# Substitutions in a minibinder against a Glycomyces mRNA interferase

The target, an mRNA interferase from Glycomyces: MNRGDIYLCDLGNPIGHEQGDRRPVVIVSRDEMSRFGIPVVVPVSRTRKEYPTHVELEGVLPVTSYVQCEHLRTVSTERFIRHVGTVDGIHMMKIELVLRRILGLT

The starting minibinder, 72 residues long: DEERRAEFFSGRRRRAARRLLRKIRTSTLERAIELAERLLREFAGDEDSEGEWFKAFLKQERRRLRARLARA

Computed backbone of the complex, before any changes:
């Protein structure tokens, strides 16, 4: 369970709709956060919105997908269902650059 | 690759995804499109999140195959 891995994750709204809220997430934290069971992740969507905070993934998931960096969050590894892919180094660099901007880091 | 993309799905959807991806590689564009269309009908009633991802996958592959056929 490493940085750049993609897991299918139950991000569920708490009430009544858990079945419909399974989404892929990209692990963006250091591997030790995963070993502690609290990785930081970014959800992935099928919907193209052309936001500057989105990074397009092609060829990794079954459909062209968009990493929504503005939705950065911590999740428990207990919410992980299964491993579904890994983001390559080039796409991880793009994600990292967007996250730095969002967080005001230089 | 094809196996990783199919592993996103589970159960019947995973097997169907593998079947379609193999058909795209090993058969004519027309036959692959026909399989994609049959699968869209077979799974039309799926309303859960994975089902929506699966239908999106089938639609994307059909669209790409149709584009390839139009250029052939």
């Amino acid at each position: 369970m490493n940085r750049g891995d993609i897991y299918l994750c139950d991000l569920g709204n708490p009430i009544g709709h858990e079945q419909g809220d399974r989404r892929p997430v990209v692990i963006v934290s250091r591997d030790e956060m995963s070993r502690f069971g609290i990785p930081v992740v970014v959800p992935v969507s099928r919907t193209r919105k052309e936001y500057p905070t989105h990074v397009e993934l092609e060829g990794v998931l079954p459909v062209t997908s968009y990493v929504q960096c503005e939705h950065l969050r911590t999740v428990s590894t207990e919410r992980f269902i299964r491993h579904v892919g890994t983001v390559d180094g080039i796409h991880m660099m793009k994600i990292e650059l967007v996250l730095r901007r969002i967080l005001g880091l230089t | 690759d094809e196996e990783r993309r199919a592993e996103f799905f589970s159960g019947r959807r995973r097997r169907a995804a593998r079947r379609l991806l193999r058909k795209i590689r090993t058969s004519t564009l027309e036959r692959a499109i026909e399989l994609a269309e049959r699968l869209l009908r077979e799974f039309a009633g799926d309303e859960d999140s994975e089902g929506e991802w699966f239908k999106a996958f089938l639609k994307q592959e059909r669209r790409r195959l149709r584009a390839r056929l139009a250029r052939a």

The site combined a target loop, E58 to T64, with strand residues including L8, R22, P24, R82 and V84. The loop offered a nonpolar stretch at L61, P62 and V63, while E58 and R82 supplied charges. The binder approached mainly through helices 1 and 4.

All structures and outcomes here were computed rather than measured, so every binding effect is a prediction. Each candidate was made from the best design so far, the incumbent, and compared with it. Residues below belong to the binder unless assigned to the target.

## Candidate 1: S10->Y, D48->V, E50->D

Loop residues S10 and D48 grazed target R82 and Q19, respectively, while E50 in helix 4 formed a salt bridge with that arginine. There was reason to expect much weaker binding from these substitutions. No reliable pose emerged. Aspartate's shorter reach may have compromised the bridge, but either loop change could also have been responsible.

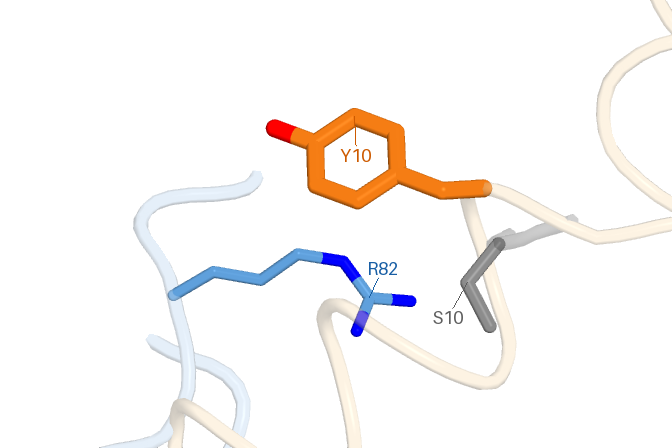
S10->Y is overlaid on the earlier pose near target R82, with the old side chain gray, the new one orange and the target blue. Only one of the repeated predictions is pictured each time, with dashes for its possible hydrogen bonds; some don't hold up in repeat predictions, and the text doesn't count them.

## Candidate 2: R5->W, S49->H

R5 in helix 1 lay against target P62 and hydrogen-bonded to its backbone; S49 in helix 4 bonded to the backbone of target R22. The pair was a large predicted loss for binding.

W5 rested on target G59, L61 and P62, H49 met target D21, and A56 reached target V63. Both hydrogen bonds disappeared, and the added packing apparently could not compensate.

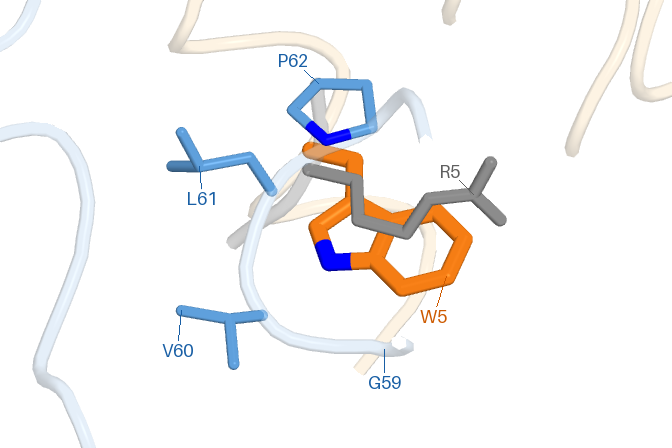
R5->W is shown beside target G59, V60, L61 and P62.

## Candidate 3: R5->Y, E7->N

In helix 1, R5 touched and hydrogen-bonded to target P62, while E7 bonded through its own backbone to target R82. With tyrosine and asparagine in place, the modelled binder appeared to outbind the incumbent, and both were carried forward.

Y5 gave up the hydrogen bond but covered target L61 and P62, N7 kept the backbone bond, and A56 gained contact with target V63. An aromatic ring plausibly suited the nonpolar loop, although tryptophan had made similar contacts in a losing candidate, and neither substitution was tested alone.

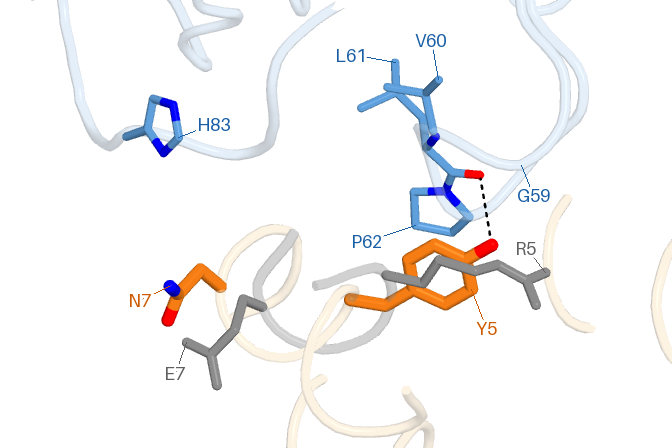
R5->Y and E7->N appear with target G59 to P62 and H83.

## Candidate 4: F8->L, R64->G

F8 in helix 1 nestled among target P24, L61, P62 and V84. R64 in helix 4 made a salt bridge to target E58 and a hydrogen bond to target T64. One would expect this variant to bind far more weakly than the incumbent.

Leucine preserved a backbone bond to target R82 but missed target P24 and L61, and glycine made no lasting contact. Lost packing, lost charge pairing and glycine's tendency to loosen helices could each have contributed.

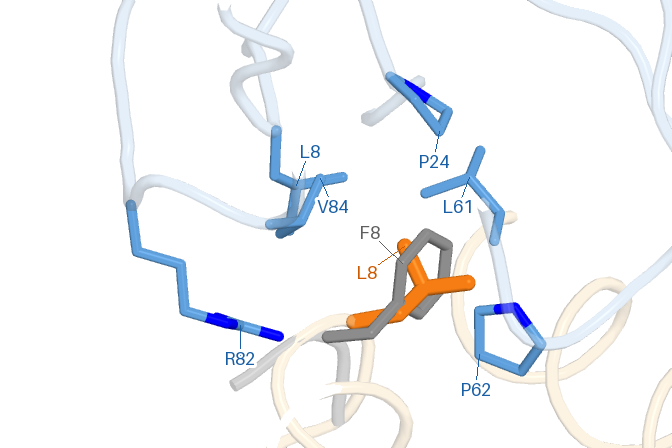
F8->L is shown among target L8, P24, L61, P62, R82 and V84.

## Candidate 5: Y5->W, N7->D, F9->I, F57->Y

Y5, the loop residue F9 and F57 of helix 4 converged on target P62, while the backbone of N7 bonded to target R82. Judging by the prediction, these substitutions probably impaired binding severely. The binder could not be placed with confidence. Reshaping several side chains around one proline may have spoiled their joint fit.

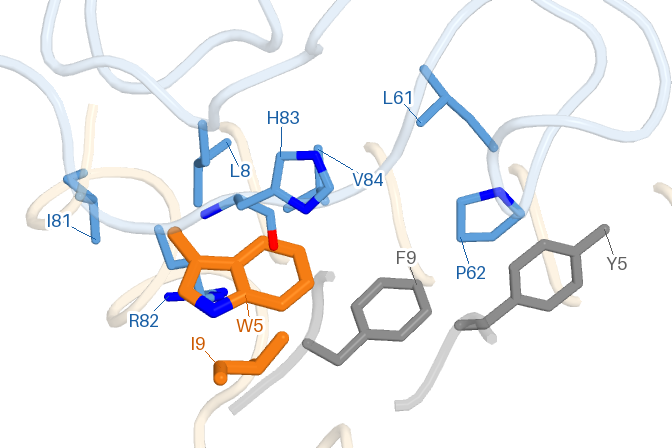
Y5->W and F9->I are overlaid on the earlier pose near target L61, P62, R82 and V84.

## Candidate 6: N7->E, Q60->E, R71->A

N7 made its backbone bond to target R82. In helix 4, Q60 touched target V63 and hydrogen-bonded to target P62 and T64, whereas R71 had no stable partner on the target. There was reason to expect weaker binding from this set.

E7 kept its bond, but E60 lost the one to the target P62 backbone, and R64 let go of target E58 and T64. Glutamate lacks glutamine's amide donor and adds a negative charge, which may have been unwelcome near target E58.

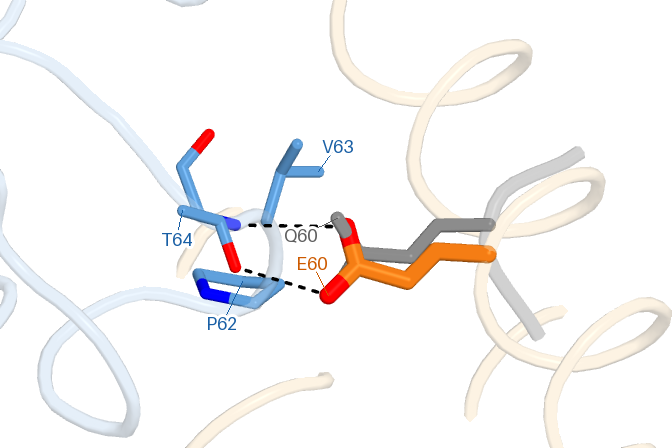
Q60->E is shown against target P62, V63 and T64.

## Candidate 7: R4->K, F8->I, E61->K, R64->Y

R4 in helix 1 brushed target G59 and V84, and E61 in helix 4 brushed target P62. F8 filled its nonpolar patch, and R64 held target E58 and T64. The combination was a large computed loss for binding.

I8 missed target P24 and L61, K4 only grazed target V84, and neither K61 nor Y64 held a contact. S49 and A56 also lost packing. The resemblance to candidate 4 suggested positions 8 and 64 as causes, without separating them.

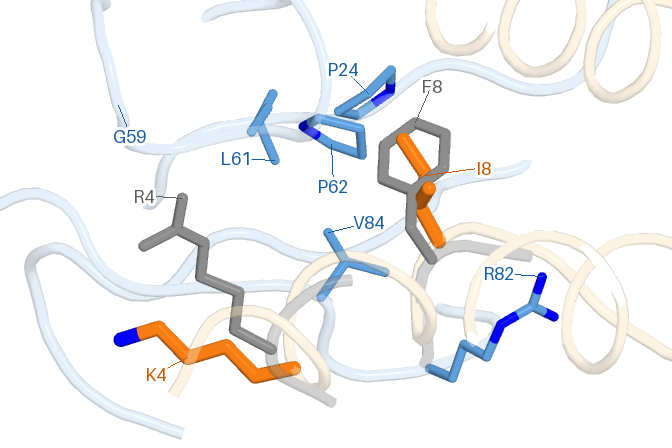
F8->I and R4->K appear with target P24, G59, L61, P62, R82 and V84.

## Candidate 8: Y5->A, R38->A, Q60->E

Y5 covered target L61 and P62, Q60 engaged target P62 to T64, and R38 in helix 3 made no persistent contact. With these substitutions, the binder appeared to underperform the incumbent in the prediction.

A5 reached only target P62. E60 again lost the bond to that residue's backbone, and R64 again lost both partners. The repetition implicated Q60->E, though removing the tyrosine ring may have added to the cost.

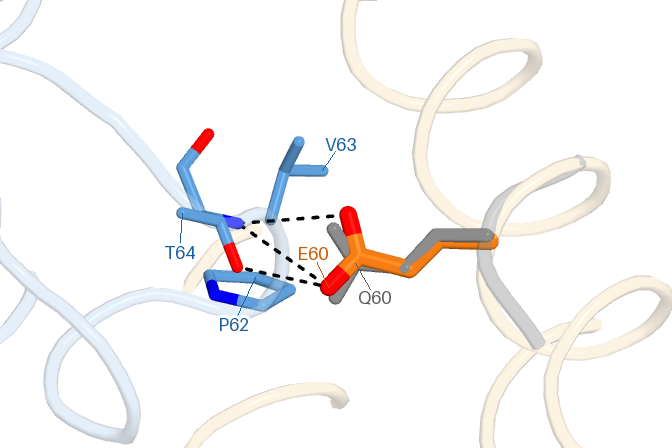
Q60->E is drawn beside target P62, V63 and T64.

## Candidate 9: F9->Y, R64->M

F9 leaned on target P62, and R64 paired with target E58 and T64. One would expect this variant to bind much less tightly than the incumbent.

Y9 still met the proline, but M64 found no steady partner and Q60 lost a hydrogen bond to target T64. Methionine is long and comfortable in helices, yet uncharged, so the missing salt bridge was a plausible cause. A penalty from tyrosine's hydroxyl remained possible.

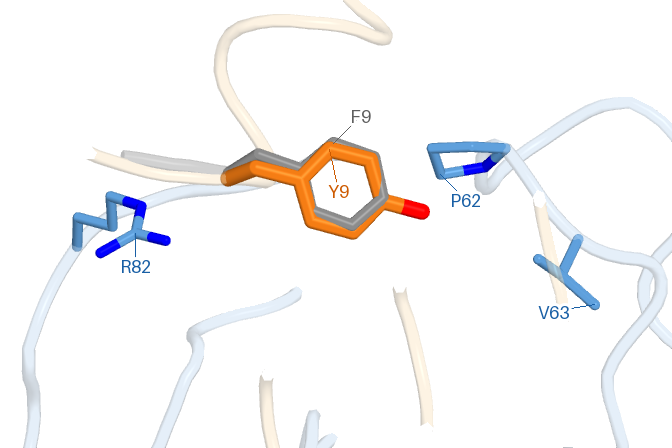
F9->Y is shown with target P62, V63 and R82.

## Candidate 10: F9->V, F57->D

Both phenylalanines, one in a loop and one in helix 4, pressed against target P62. As modelled, replacing them probably impaired binding greatly. No dependable pose was found. Proline rings stack well on aromatic faces, and a small valine and a charged aspartate would likely have been poor replacements for that surface.

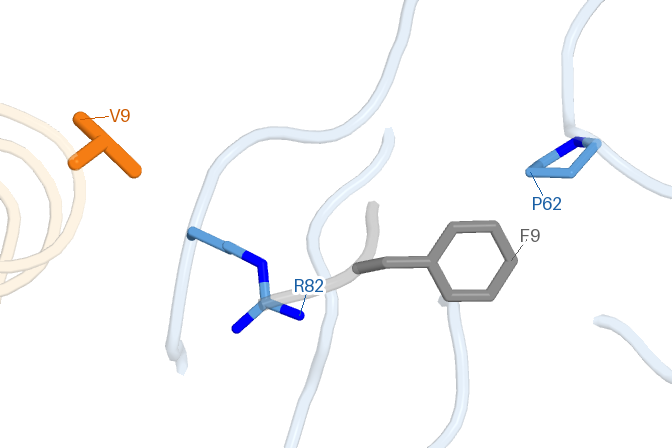
F9->V is overlaid on the earlier pose near target P62 and R82.

## Candidate 11: Y5->A, S49->Y, E50->T, F57->L

Y5 and F57 touched target P62. S49 contacted target R22 and bonded to its backbone, while E50 lay on target L8 and formed salt bridges with target R22 and R82. There was reason to expect far weaker binding after these substitutions. The pose was too uncertain to read, but removing aromatic surface and a charge together may have undermined both sides of the site.

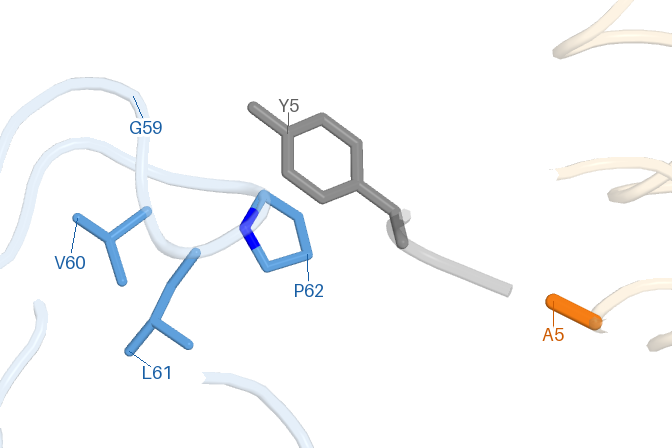
Y5->A is overlaid on the earlier pose beside target G59 to P62.

## Candidate 12: R19->E, F43->H, E61->Q

R19 in helix 2 and F43 in helix 3 had no lasting contact with the target, and E61 only skimmed target P62. The set was a predicted gain for binding and became the incumbent.

Q61 skimmed the same proline, and E19 and H43 stayed off the interface. The contacts did not explain the gain.

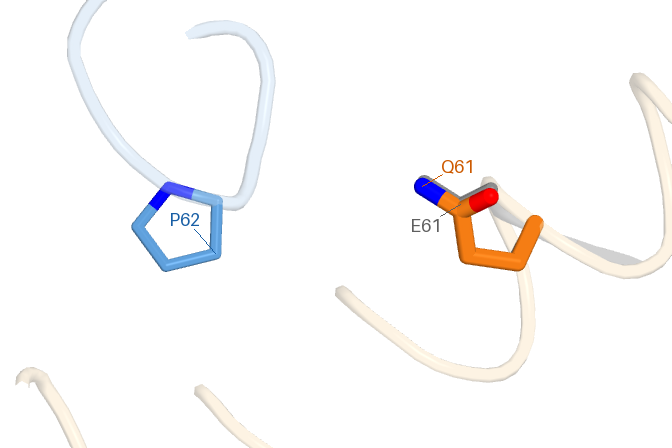
E61->Q is shown near target P62.

## Candidate 13: N7->E, F9->E, F57->I

N7 bonded through its backbone to target R82, and F9 and F57 flanked target P62. With the replacements in place, the modelled binder appeared to fall far short of the incumbent. It had no trustworthy pose, like every earlier candidate that replaced F57. That suggested a need for phenylalanine beside the proline, although F57 was never changed alone.

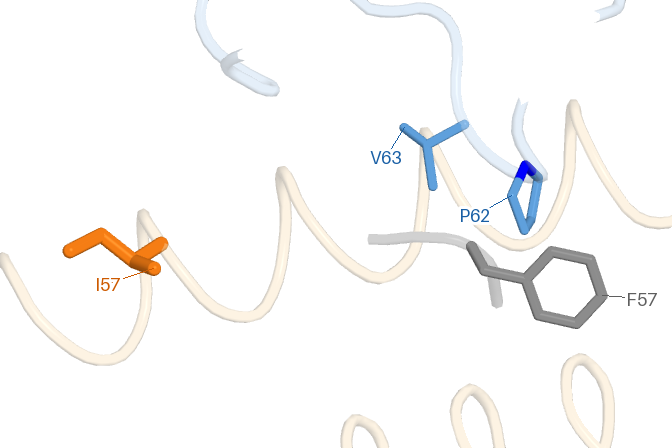
F57->I is overlaid on the earlier pose next to target P62 and V63.

## Candidate 14: E3->M, L20->F, S27->G, A67->E

E3 in helix 1, L20 in helix 2, S27 in a loop and A67 in helix 4 all lacked stable target contacts. One would expect this variant to bind more tightly than the incumbent, and all its substitutions were carried forward.

None of the new residues engaged the target; W53 in helix 4 even lost contact with target S45, and R64 its hydrogen bond to target T64. An effect on the binder's own fold was conceivable, but the contacts offered no explanation.

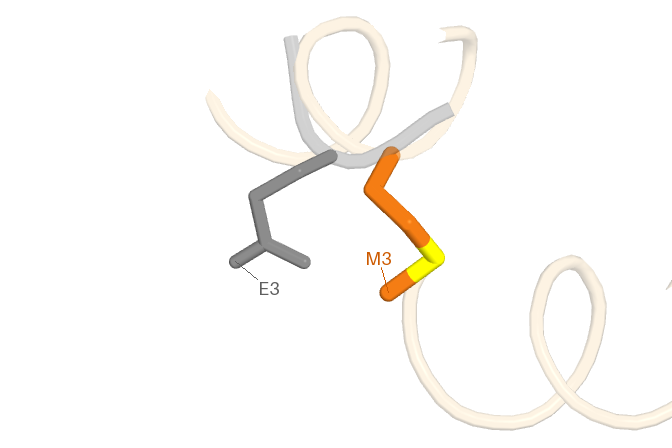
E3->M is shown with no target residue close enough to draw.

## Candidate 15: F8->L, A56->S

F8 sat among target P24, L61, P62 and V84, and A56 in helix 4 touched target V63. By the prediction, this pair probably impaired binding severely.

S56 kept its contact and W53 gained target V44 and S45, but leucine again missed target P24 and L61. With R64 retained this time, the result strengthened the inference that the patch needed the larger ring, though serine's polarity may also have mattered.

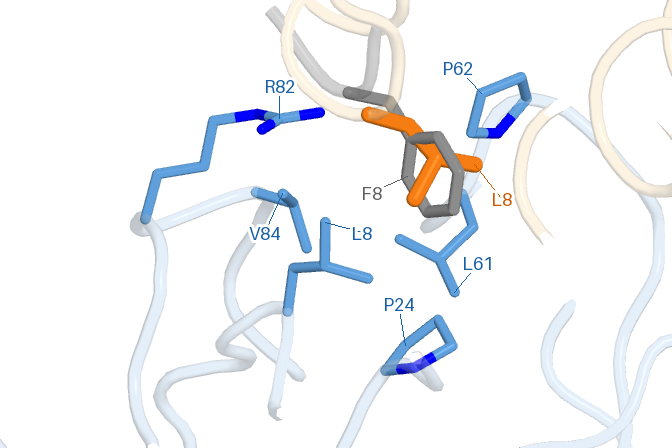
F8->L appears among target L8, P24, L61, P62, R82 and V84.

## Candidate 16: D1->S, N7->E, E50->D, Q60->E

The terminal D1 had no steady contact. N7 and E50 held target R82 by a backbone bond and a salt bridge, respectively, and Q60 engaged target V63 and T64. There was reason to expect these substitutions to weaken binding.

S1 stayed free, while E7 and D50 now only grazed target R82. E60 kept its partners, but R64 lost target E58. Aspartate was perhaps too short for one salt bridge, and glutamate at 60 may have disturbed the other.

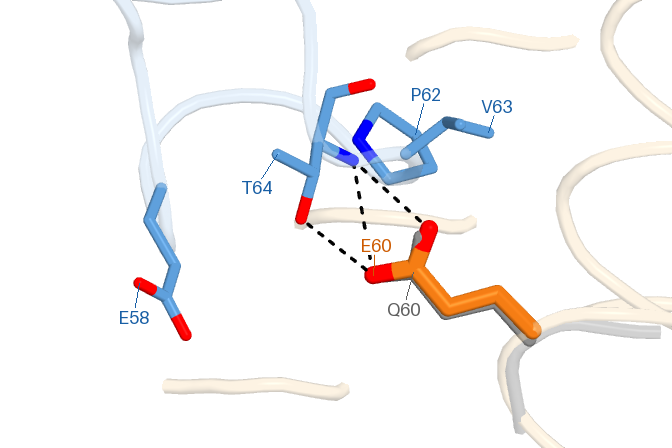
Q60->E is shown with target E58, P62, V63 and T64.

## Candidate 17: Y5->R, F20->L, Q60->E

Y5 covered target L61 and P62 and by now also bonded to the backbone of target G59. F20 lay off the interface, and Q60 held target V63 and T64. The combination was a predicted loss for binding.

R5 kept the bond and stretched along target G59 to P62, L20 stayed clear, and E60 retained its contacts. W53 regained target S45, but R4 lost a bond to the target G59 backbone and F8 lost target L61. The R64 salt bridge survived, so its breakage could not account for every setback involving Q60->E; the added negative charge itself may have been unfavorable.

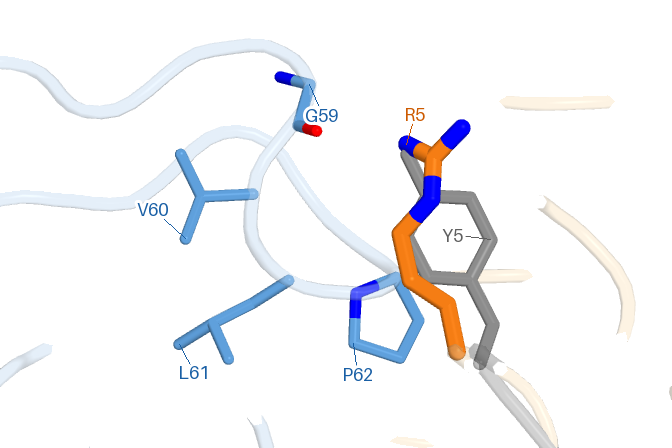
Y5->R is drawn along target G59, V60, L61 and P62.

## Candidate 18: R31->A, E47->D, E52->D, K59->R

R31 in helix 3, E47 in a loop and K59 in helix 4 had no sustained target contacts, while E52 in helix 4 brushed target R46. With these substitutions, the modelled binder appeared roughly to match the incumbent, which was retained.

D52 still brushed that arginine, the other new residues stayed clear, and R64 regained its bond to target T64. Mostly conservative changes at the periphery seemed to be tolerated.

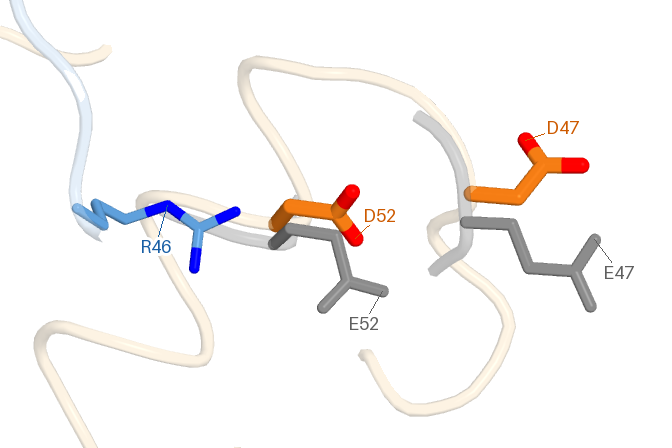
E52->D and E47->D are shown with target R46.

## The final design and what the target wants

The best design was candidate 14: DEMRYANFFSGRRRRAAREFLRKIRTGTLERAIELAERLLREHAGDEDSEGEWFKAFLKQQRRRLRERLARA

It carried R5->Y and E7->N from candidate 3; R19->E, F43->H and E61->Q from candidate 12; and its own E3->M, L20->F, S27->G and A67->E. It was predicted to bind far better than the starting design, with a confidently modelled interface.

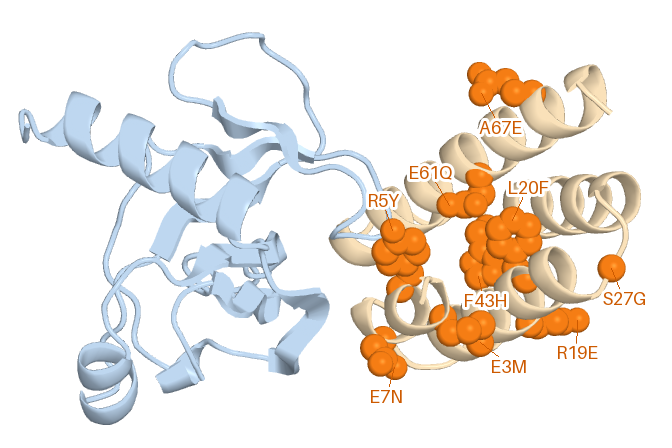
The final complex is shown with the target pale blue, the binder pale orange and side chains that differ from the start as orange spheres.

The predictions favored an aromatic cluster around target P62: tyrosine at binder position 5 and phenylalanine at 8, 9 and 57, with F8 also reaching target P24, L61 and V84. Beside it, W53, which was never varied, spanned target P24, R46, L61, V63 and S65, and the small A56 met target V63.

Around that core, they favored arginine at 64 for target E58, glutamate at 50 for target R82, neutral glutamine at 60 for target T64, and serine at 49 for the backbone of target R22. The backbones of N7 and F8 bonded to target R82, while R4 and Y5 bonded to the backbone of target G59.

They disfavored aliphatic replacements at 8, substitutions at 9 and 57, bulky rings at 49, shorter side chains at 50, glutamate at 60 and loss of the positive charge at 64. Because substitutions always came in groups, each of these preferences remained an inference.